Mutating a nanobody against a Bacteroidota ankyrin repeat protein

The target is an ankyrin repeat domain-containing protein from Bacteroidota, possibly just one domain of it. The site combines several helices and loops with the chain's C-terminal tail.

Target sequence: MLQYPPKILMAFGETFEDNEKIQNWLLKNGYPELAALSSAIRGSEEAVKWLIANRFPHLAVLDGAIDNDPKAYAWLKKNDMDFLITFAEACNNKLPALKLLAENKLDIFVHLAQKIIKFRDNKTFDYHKIHF

Starting binder, a 117-residue nanobody: QVQLQESGGGLVEAGGSLRLSCLGSGLTSTLNAMGWFRQAPGKEREFVASIRTGTGATNYADSVKGRFTISRDNAKNTVYLQMSSLKPEDTAVYYCAGQVRKHIYVWGQGTQVTVSS

Predicted starting complex, target first:
């Protein structure tokens, strides 16, 4: 995720505000994996399968870590993906992770984590509405 | 591994108040959220209220907004549902739920709430 331009990361963050136009723009303009990652974080199991099938397993696993799956954290640790671990922890409102991102001048990822937190905080976990 | 136990249900007159409790055991800190669902006879189970782990953000079904308040005591591993201005249509079995992951839930056994007119 560190390789994406700041403008693309900002657009990715806007997808958590239910912005379908920005979602479609990412999909059509060379960033389908970020569109899929947004859909996965927002509940799509199909998007997770797409990420795996299209050679983005680290993004599929990042979604799992954001969802507090211990197997996802173990996979990231085994593959030396410390940044993705820190970002997933920030998305779970872990203050040490948020501070570490800010201290390393990765404020865009603090902003992204806050967008994801806000999305999940406003989402009901209605049993009948939880699907892809 | 996580187990949930509801208490505090009962019979109450319309306009009355009741507080439900949900005691968690096990690793409740691993839950993404805790909350309440209810099921009236012959109806589907419906969302009532939730509270997010970490941020403490709350969400309510429209039918209970302004009347019900969810809260959590992290030290006691307990989630509460304070119900006020109760109506006969609030009559249901109330279930405590824990969201393990987006698509995985743990459920309590339920507690009956009956609101008489």
């Amino acid at each position: 995720m560190l390789q994406y331009p700041p403008k693309i990361l900002m657009a990715f963050g806007e997808t958590f505000e239910d912005n379908e136009k920005i979602q479609n723009w990412l999909l059509k303009n060379g960033y389908p994996e970020l569109a899929a990652l947004s859909s996965a974080i927002r509940g799509s199991e199909e998007a997770v399968k797409w990420l795996i099938a299209n050679r983005f397993p680290h993004l599929a696993v990042l979604d799992g870590a954001i969802d507090n799956d211990p197997k996802a954290y173990a996979w990231l640790k085994k593959n030396d993906m410390d940044f993705l671990i820190t970002f997933a922890e920030a998305c779970n409102n872990k203050l040490p992770a948020l501070k570490l991102l800010a201290e390393n001048k990765l404020d865009i990822f603090v902003h992204l984590a806050q967008k994801i937190i806000k999305f999940r905080d406003n989402k009901t976990f209605d049993y009948h509405k939880i699907h892809f | 591994q996580v187990q949930l136990q509801e208490s505090g249900g009962g019979l109450v007159e319309a306009g009355g108040s009741l507080r439900l409790s949900c005691l968690g055991s096990g690793l409740t800190s691993t839950l993404n959220a805790m909350g309440w669902f209810r099921q009236a006879p012959g109806k589907e189970r419906e969302f009532v209220a939730s509270i997010r782990t970490g941020t403490g953000a709350t969400n309510y079904a429209d039918s209970v907004k302004g009347r019900f308040t969810i809260s959590r005591d992290n030290a006691k591993n307990t989630v509460y549902l304070q119900m006020s201005s109760l109506k006969p249509e609030d009559t249901a079995v109330y279930y405590c739920a824990g969201q393990v992951r987006k698509h995985i839930y743990v459920w309590g056994q339920g507690t009956q709430v009956t609101v008489s007119s």

Numbering is sequential along each chain, with no antibody scheme. At the start, the binder's CDR1 and CDR3 meet an acidic patch around target Asp67, CDR2 lies against target Asp121, and framework and CDR residues surround target Phe125. None of these binders has been made or assayed, so structures and outcomes alike are predictions.

1. The first change to the binder is T58N/N59D/A97T, and the predicted outcome is a large decline in binding. Binder Asn59 originally hydrogen-bonds to the backbone of target Asp121, while Thr58 and Ala97 make little contact. The variant cannot be placed reliably. One possible reason is that aspartate lacks the amide's hydrogen-bond donor and brings negative charge toward an acidic residue.

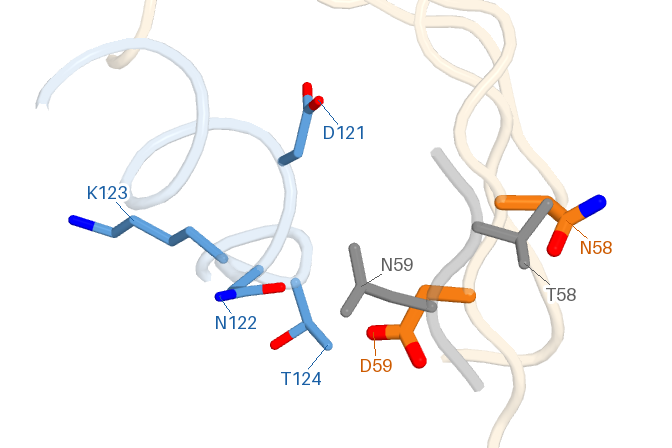
N59D and T58N are shown with target Asp121 through Thr124, with old side chains gray, new ones orange and target residues blue. These views use one predicted model apiece and draw its polar contacts as dashes; the text goes by what most predictions agree on, which may be fewer bonds.

2. Once A33K/Q99E/H103T is introduced, the modelled interaction weakens sharply. Beforehand, binder Ala33 and Gln99 rest against target Phe125, and binder His103 hydrogen-bonds to the backbone of target Gly43. No dependable complex emerges afterward. Burying lysine beside a phenyl ring could be costly, as could shortening the histidine, but the effects can't be separated.

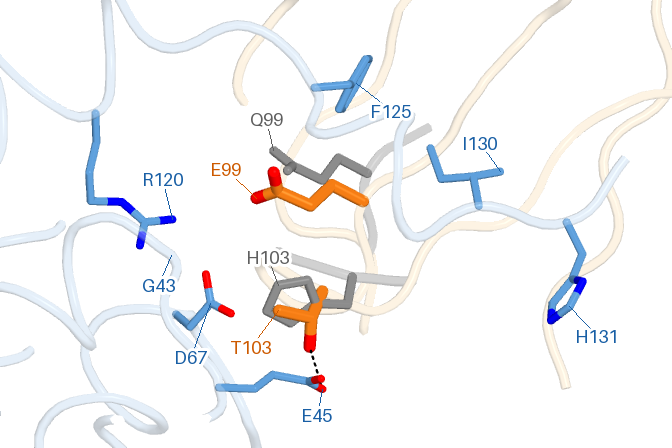
H103T and Q99E appear with target residues including Gly43, Glu45 and Phe125.

3. Judged against the running best, still the starting design, T55W/A57G/H103Y has a far looser predicted hold. The mutations remove the side chains through which binder Thr55 and Ala57 meet target Asp121, including a hydrogen-bonding hydroxyl. The new arrangement is uncertain, though tryptophan and tyrosine may also be too bulky for their positions.

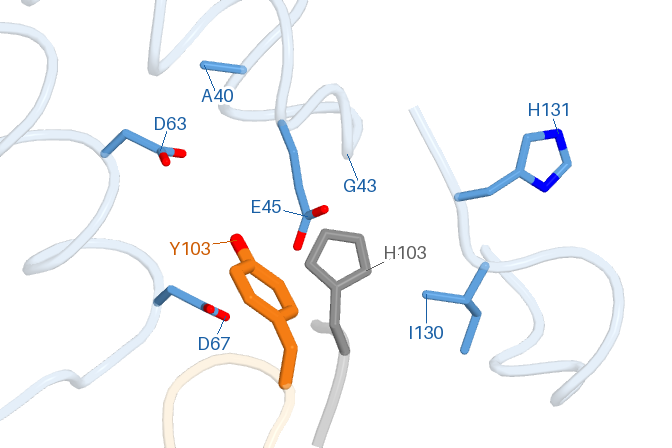
H103Y is laid onto the earlier design's pose, near target Gly43, Glu45 and Ile130.

4. Versus the running best, A33M/G54A/Y105T is predicted to be the stronger binder, and all three mutations carry forward. Binder Met33 reaches target Thr124 as well as Phe125, and binder Ala54 meets target Asn92, where glycine had no steady contact. Binder Thr105 keeps target Phe125 but gives up Ile130. Elsewhere, binder Arg101 gains a salt bridge to target Asp69, while some hydrogen bonds disappear. Fuller nonpolar packing plausibly outweighs those losses.

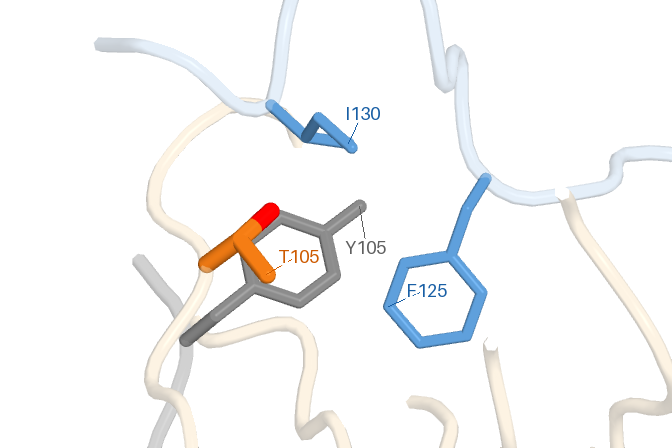
Y105T is shown beside target Phe125 and Ile130.

5. Variant S29A/N32E/N59L, modelled against the target, shows a large loss in affinity. In the running best, binder Asn32 hydrogen-bonds to target Asn68 and the Asp67 backbone, and binder Asn59 touches target Thr124. The variant finds no convincing placement. Glutamate facing the acidic patch is a reasonable suspect, although leucine also removes a polar group from CDR2.

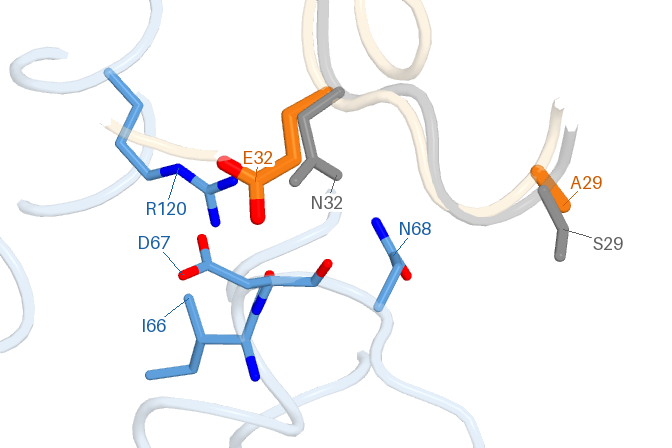
N32E and S29A are overlaid on the earlier pose, with target Ile66, Asp67, Asn68 and Arg120.

6. The next change is S29D/T53L/V100I, and the computed outcome is an improvement, making this the running best. Binder position 29 only grazes target Asn68 before and after, and binder positions 53 and 100 stay without steady contact. Binder Arg52 does gain a hydrogen bond to the backbone of target Arg120. The mutated residues' own contacts don't explain the gain, so it may come through loop shape.

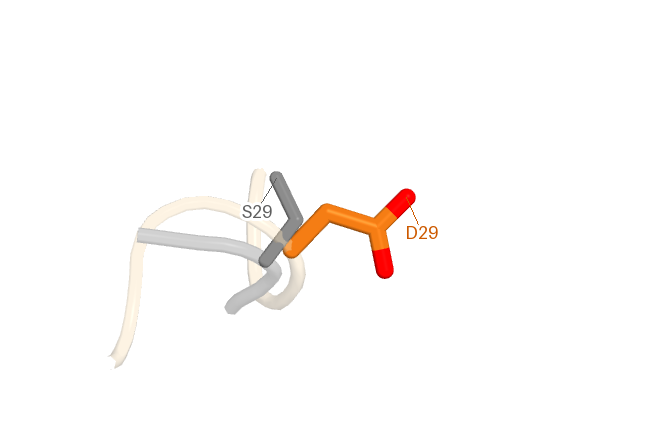
S29D is shown with no target residue near enough to draw.

7. With N32L/A57I/G98H introduced, the predicted interaction weakens greatly. Binder Leu32 cannot make the asparagine's hydrogen bonds to target Asp67, Asn68 and Arg120. Binder Ile57 only brushes target Asp121, where alanine sat against it, and binder His98 finds no lasting partner. The nanobody shifts, and CDR2 loses contacts with target Asn92 and Asn93, suggesting that the disruption spreads beyond the mutated positions.

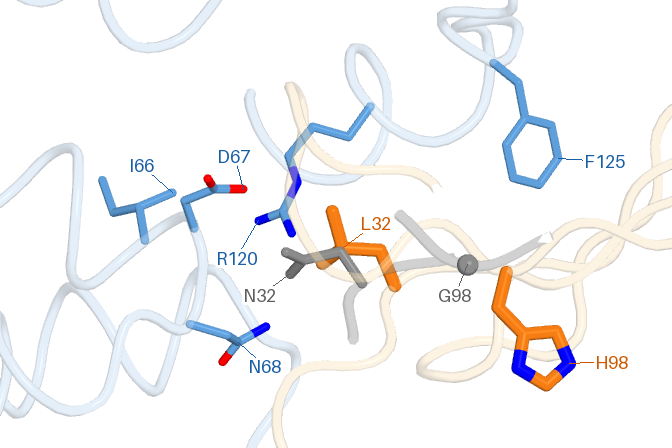
N32L and G98H appear with target Asp67, Asn68, Arg120 and Phe125.

8. Compared with the running best, M33I/A54S/H103T is expected to hold the target much more loosely. It alters the binder's contacts from Met33 to target Phe125, from Ala54 to target Asn92, and from His103 to target Glu45, by now a hydrogen bond. No trustworthy model shows what replaces them. Isoleucine and threonine both branch near the backbone and may lack the reach of the residues they replace.

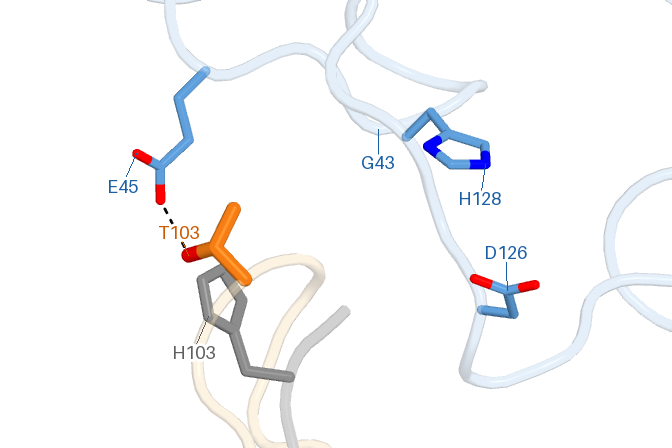
H103T is drawn with target Gly43, Glu45, Asp126 and His128.

9. Versus the running best, N32K/N59Q/R101Y is predicted to be a far weaker binder. Before the mutations, binder Arg101 forms salt bridges with target Asp63, Asp67 and Asp69, which neutral tyrosine cannot do. Both binder asparagines also make hydrogen bonds that longer side chains may not preserve. The variant's position is unresolved, and adding a lysine nearby apparently doesn't compensate.

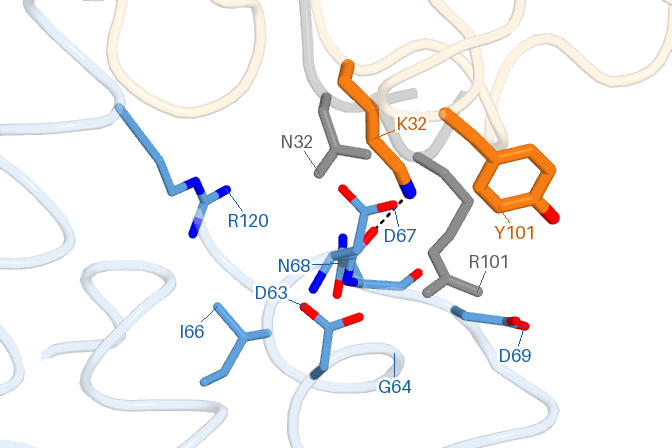
N32K and R101Y are shown with target residues including Asp63, Asp67, Asn68 and Asp69.

10. Variant T30K/A57E/I104Q comes out with a large loss in computed affinity. Binder position 30 loses its contact with target Pro70, and binder position 104 loses target Phe125. Binder Glu57 hardly meets target Asp121, perhaps because the two acids repel. Binder Asn32, though unchanged, also loses hydrogen bonds to target Asp67 and Asn68, and new bonds from CDR3 seem not to make up the difference.

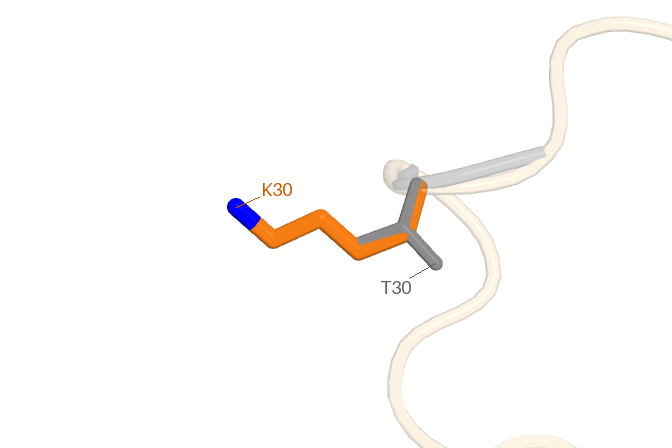
T30K is shown with the old binder laid onto the new pose and no target residue within drawing range.

11. The binder now receives G98P/K102R/I104R, and the predicted result is a steep decline. Binder Lys102 is closely surrounded in the running best, forming salt bridges with target Asp63 and Asp67 and a hydrogen bond to the target Ala40 backbone. The variant yields no reliable complex. Arginine keeps the charge, but its broader head may not fit there. Proline could also distort CDR3, and binder Ile104's nonpolar contact with target Phe125 is at risk.

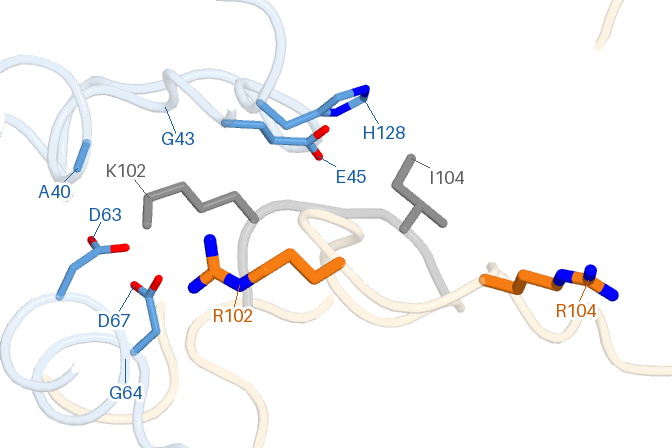
K102R and I104R are placed on the earlier pose, with target Ala40, Asp63, Asp67 and His128.

12. Once L31I/Q99E/T105L is introduced, the modelled interaction strengthens, and this becomes the running best. Binder Leu105 lies against target Phe125 and His128, whereas threonine had by now lost steady contact. Binder Glu99 still touches target Phe125 but loses the glutamine's hydrogen bond to its backbone, and binder Ile31 makes no lasting contact. Binder Phe37 and Arg45 pick up target Ile130 and Phe132, respectively. Better nonpolar coverage of the tail is a plausible explanation. Q99E, also present in design 2, is evidently tolerated in this setting.

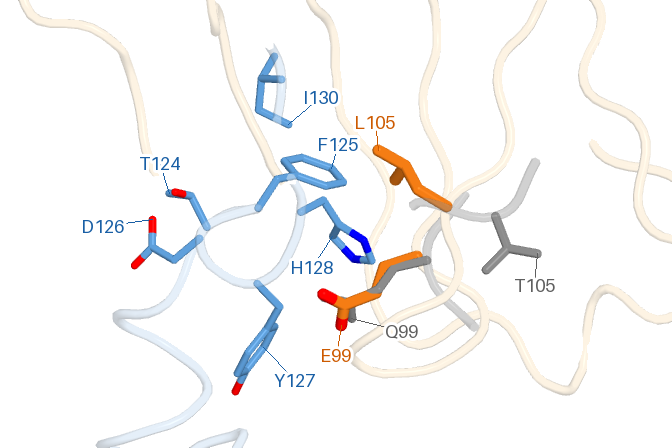
Q99E and T105L appear with target Thr124 through His128 and Ile130.

13. Judged against the running best, M34Q/G35V/R52K has a much looser predicted grip. Binder Arg52 hydrogen-bonds to the backbones of target Arg120 and Lys123 despite the nearby like charge, and lysine may be unable to span both. Binder Met34 and Gly35 only skim target Phe125, but replacing them could disturb the fold or crowd that ring. The variant's placement is too uncertain to decide.

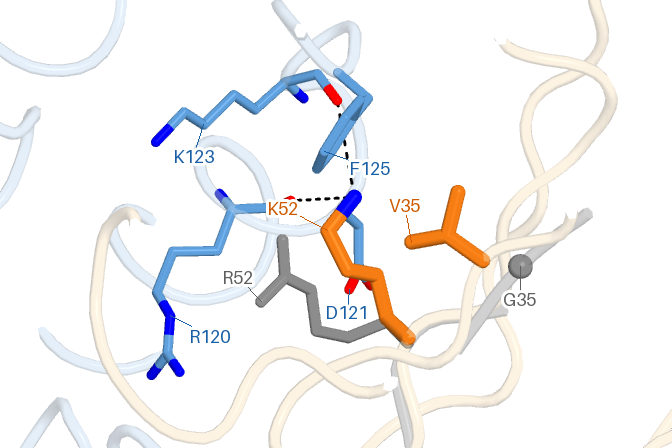
R52K and G35V are drawn with target Arg120, Asp121, Lys123 and Phe125.

14. Versus the running best, T30S/S50I/R52N is expected to bind far more weakly, and its geometry is unsettled. Asparagine is probably too short to reproduce the hydrogen bonds of binder Arg52. Serine drops a methyl group from binder Thr30, which touches target Pro70, and isoleucine adds bulk near target Thr124 and Phe125.

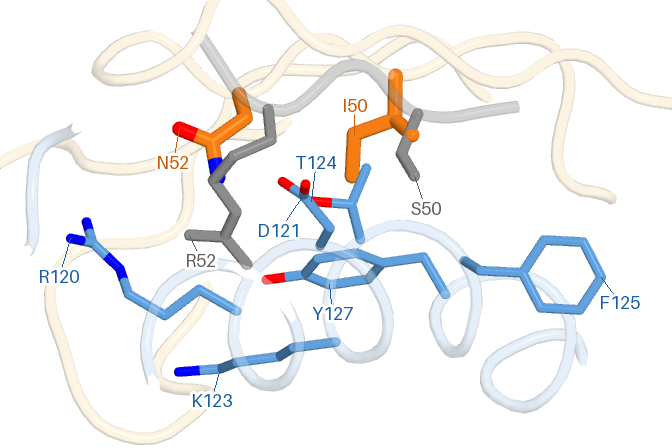
R52N and S50I are shown with target residues including Arg120, Lys123, Thr124 and Phe125.

15. Variant S50V/T55I/A97F, modelled against the target, shows a large drop in affinity. Isoleucine lacks the hydroxyl with which binder Thr55 bonds to target Asp121. Binder Ala97 already touches target Phe125, so a phenyl ring there may overfill the space. With no credible structure for the variant, both explanations remain inferences.

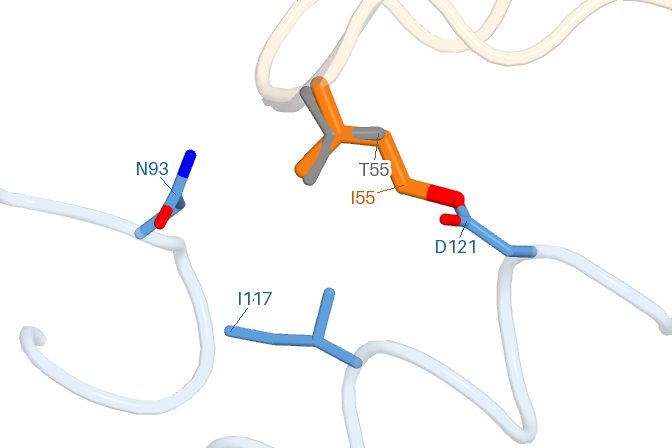
T55I appears with target Asn93, Ile117 and Asp121.

The best overall is design 12, predicted to bind far better than the start. It carries S29D/L31I/A33M/T53L/G54A/Q99E/V100I/Y105L.

Final sequence: QVQLQESGGGLVEAGGSLRLSCLGSGLTDTINMMGWFRQAPGKEREFVASIRLATGATNYADSVKGRFTISRDNAKNTVYLQMSSLKPEDTAVYYCAGEIRKHILVWGQGTQVTVSS

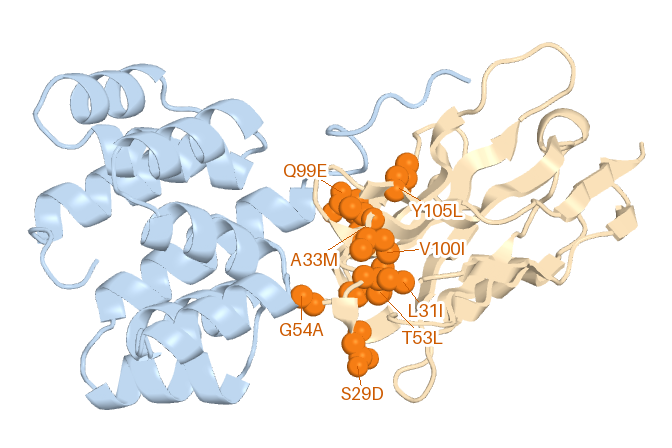
The final complex is shown with the target pale blue, the binder pale orange and side chains that differ from the start as orange spheres.

Because mutations always come in groups, single-position preferences are inferred. Over the target's tail, especially Phe125, the predictions favor a largely nonpolar surface: flexible Met33, aliphatic Leu105 and small Ala97 on the binder, backed by its framework aromatics Phe37, Phe47 and Trp107.

At the target's acidic patch, they favor positive charge from binder Arg101 and Lys102 and a neutral hydrogen-bonding amide at Asn32, with binder His103 reaching target Gly43 and Glu45. Around target Arg120 and Asp121, they favor hydrogen bonds from binder Arg52, Thr55 and Asn59, alongside small alanines at 54 and 57.

The predictions argue against acids at binder positions 32, 57 and 59, extra bulk at 35, 50, 55 and 97, and trading these hydrogen-bonding side chains for nonpolar ones. Even swaps between lysine and arginine at binder positions 52 and 102 appear only in designs predicted to be much weaker, so side-chain shape probably matters there along with charge.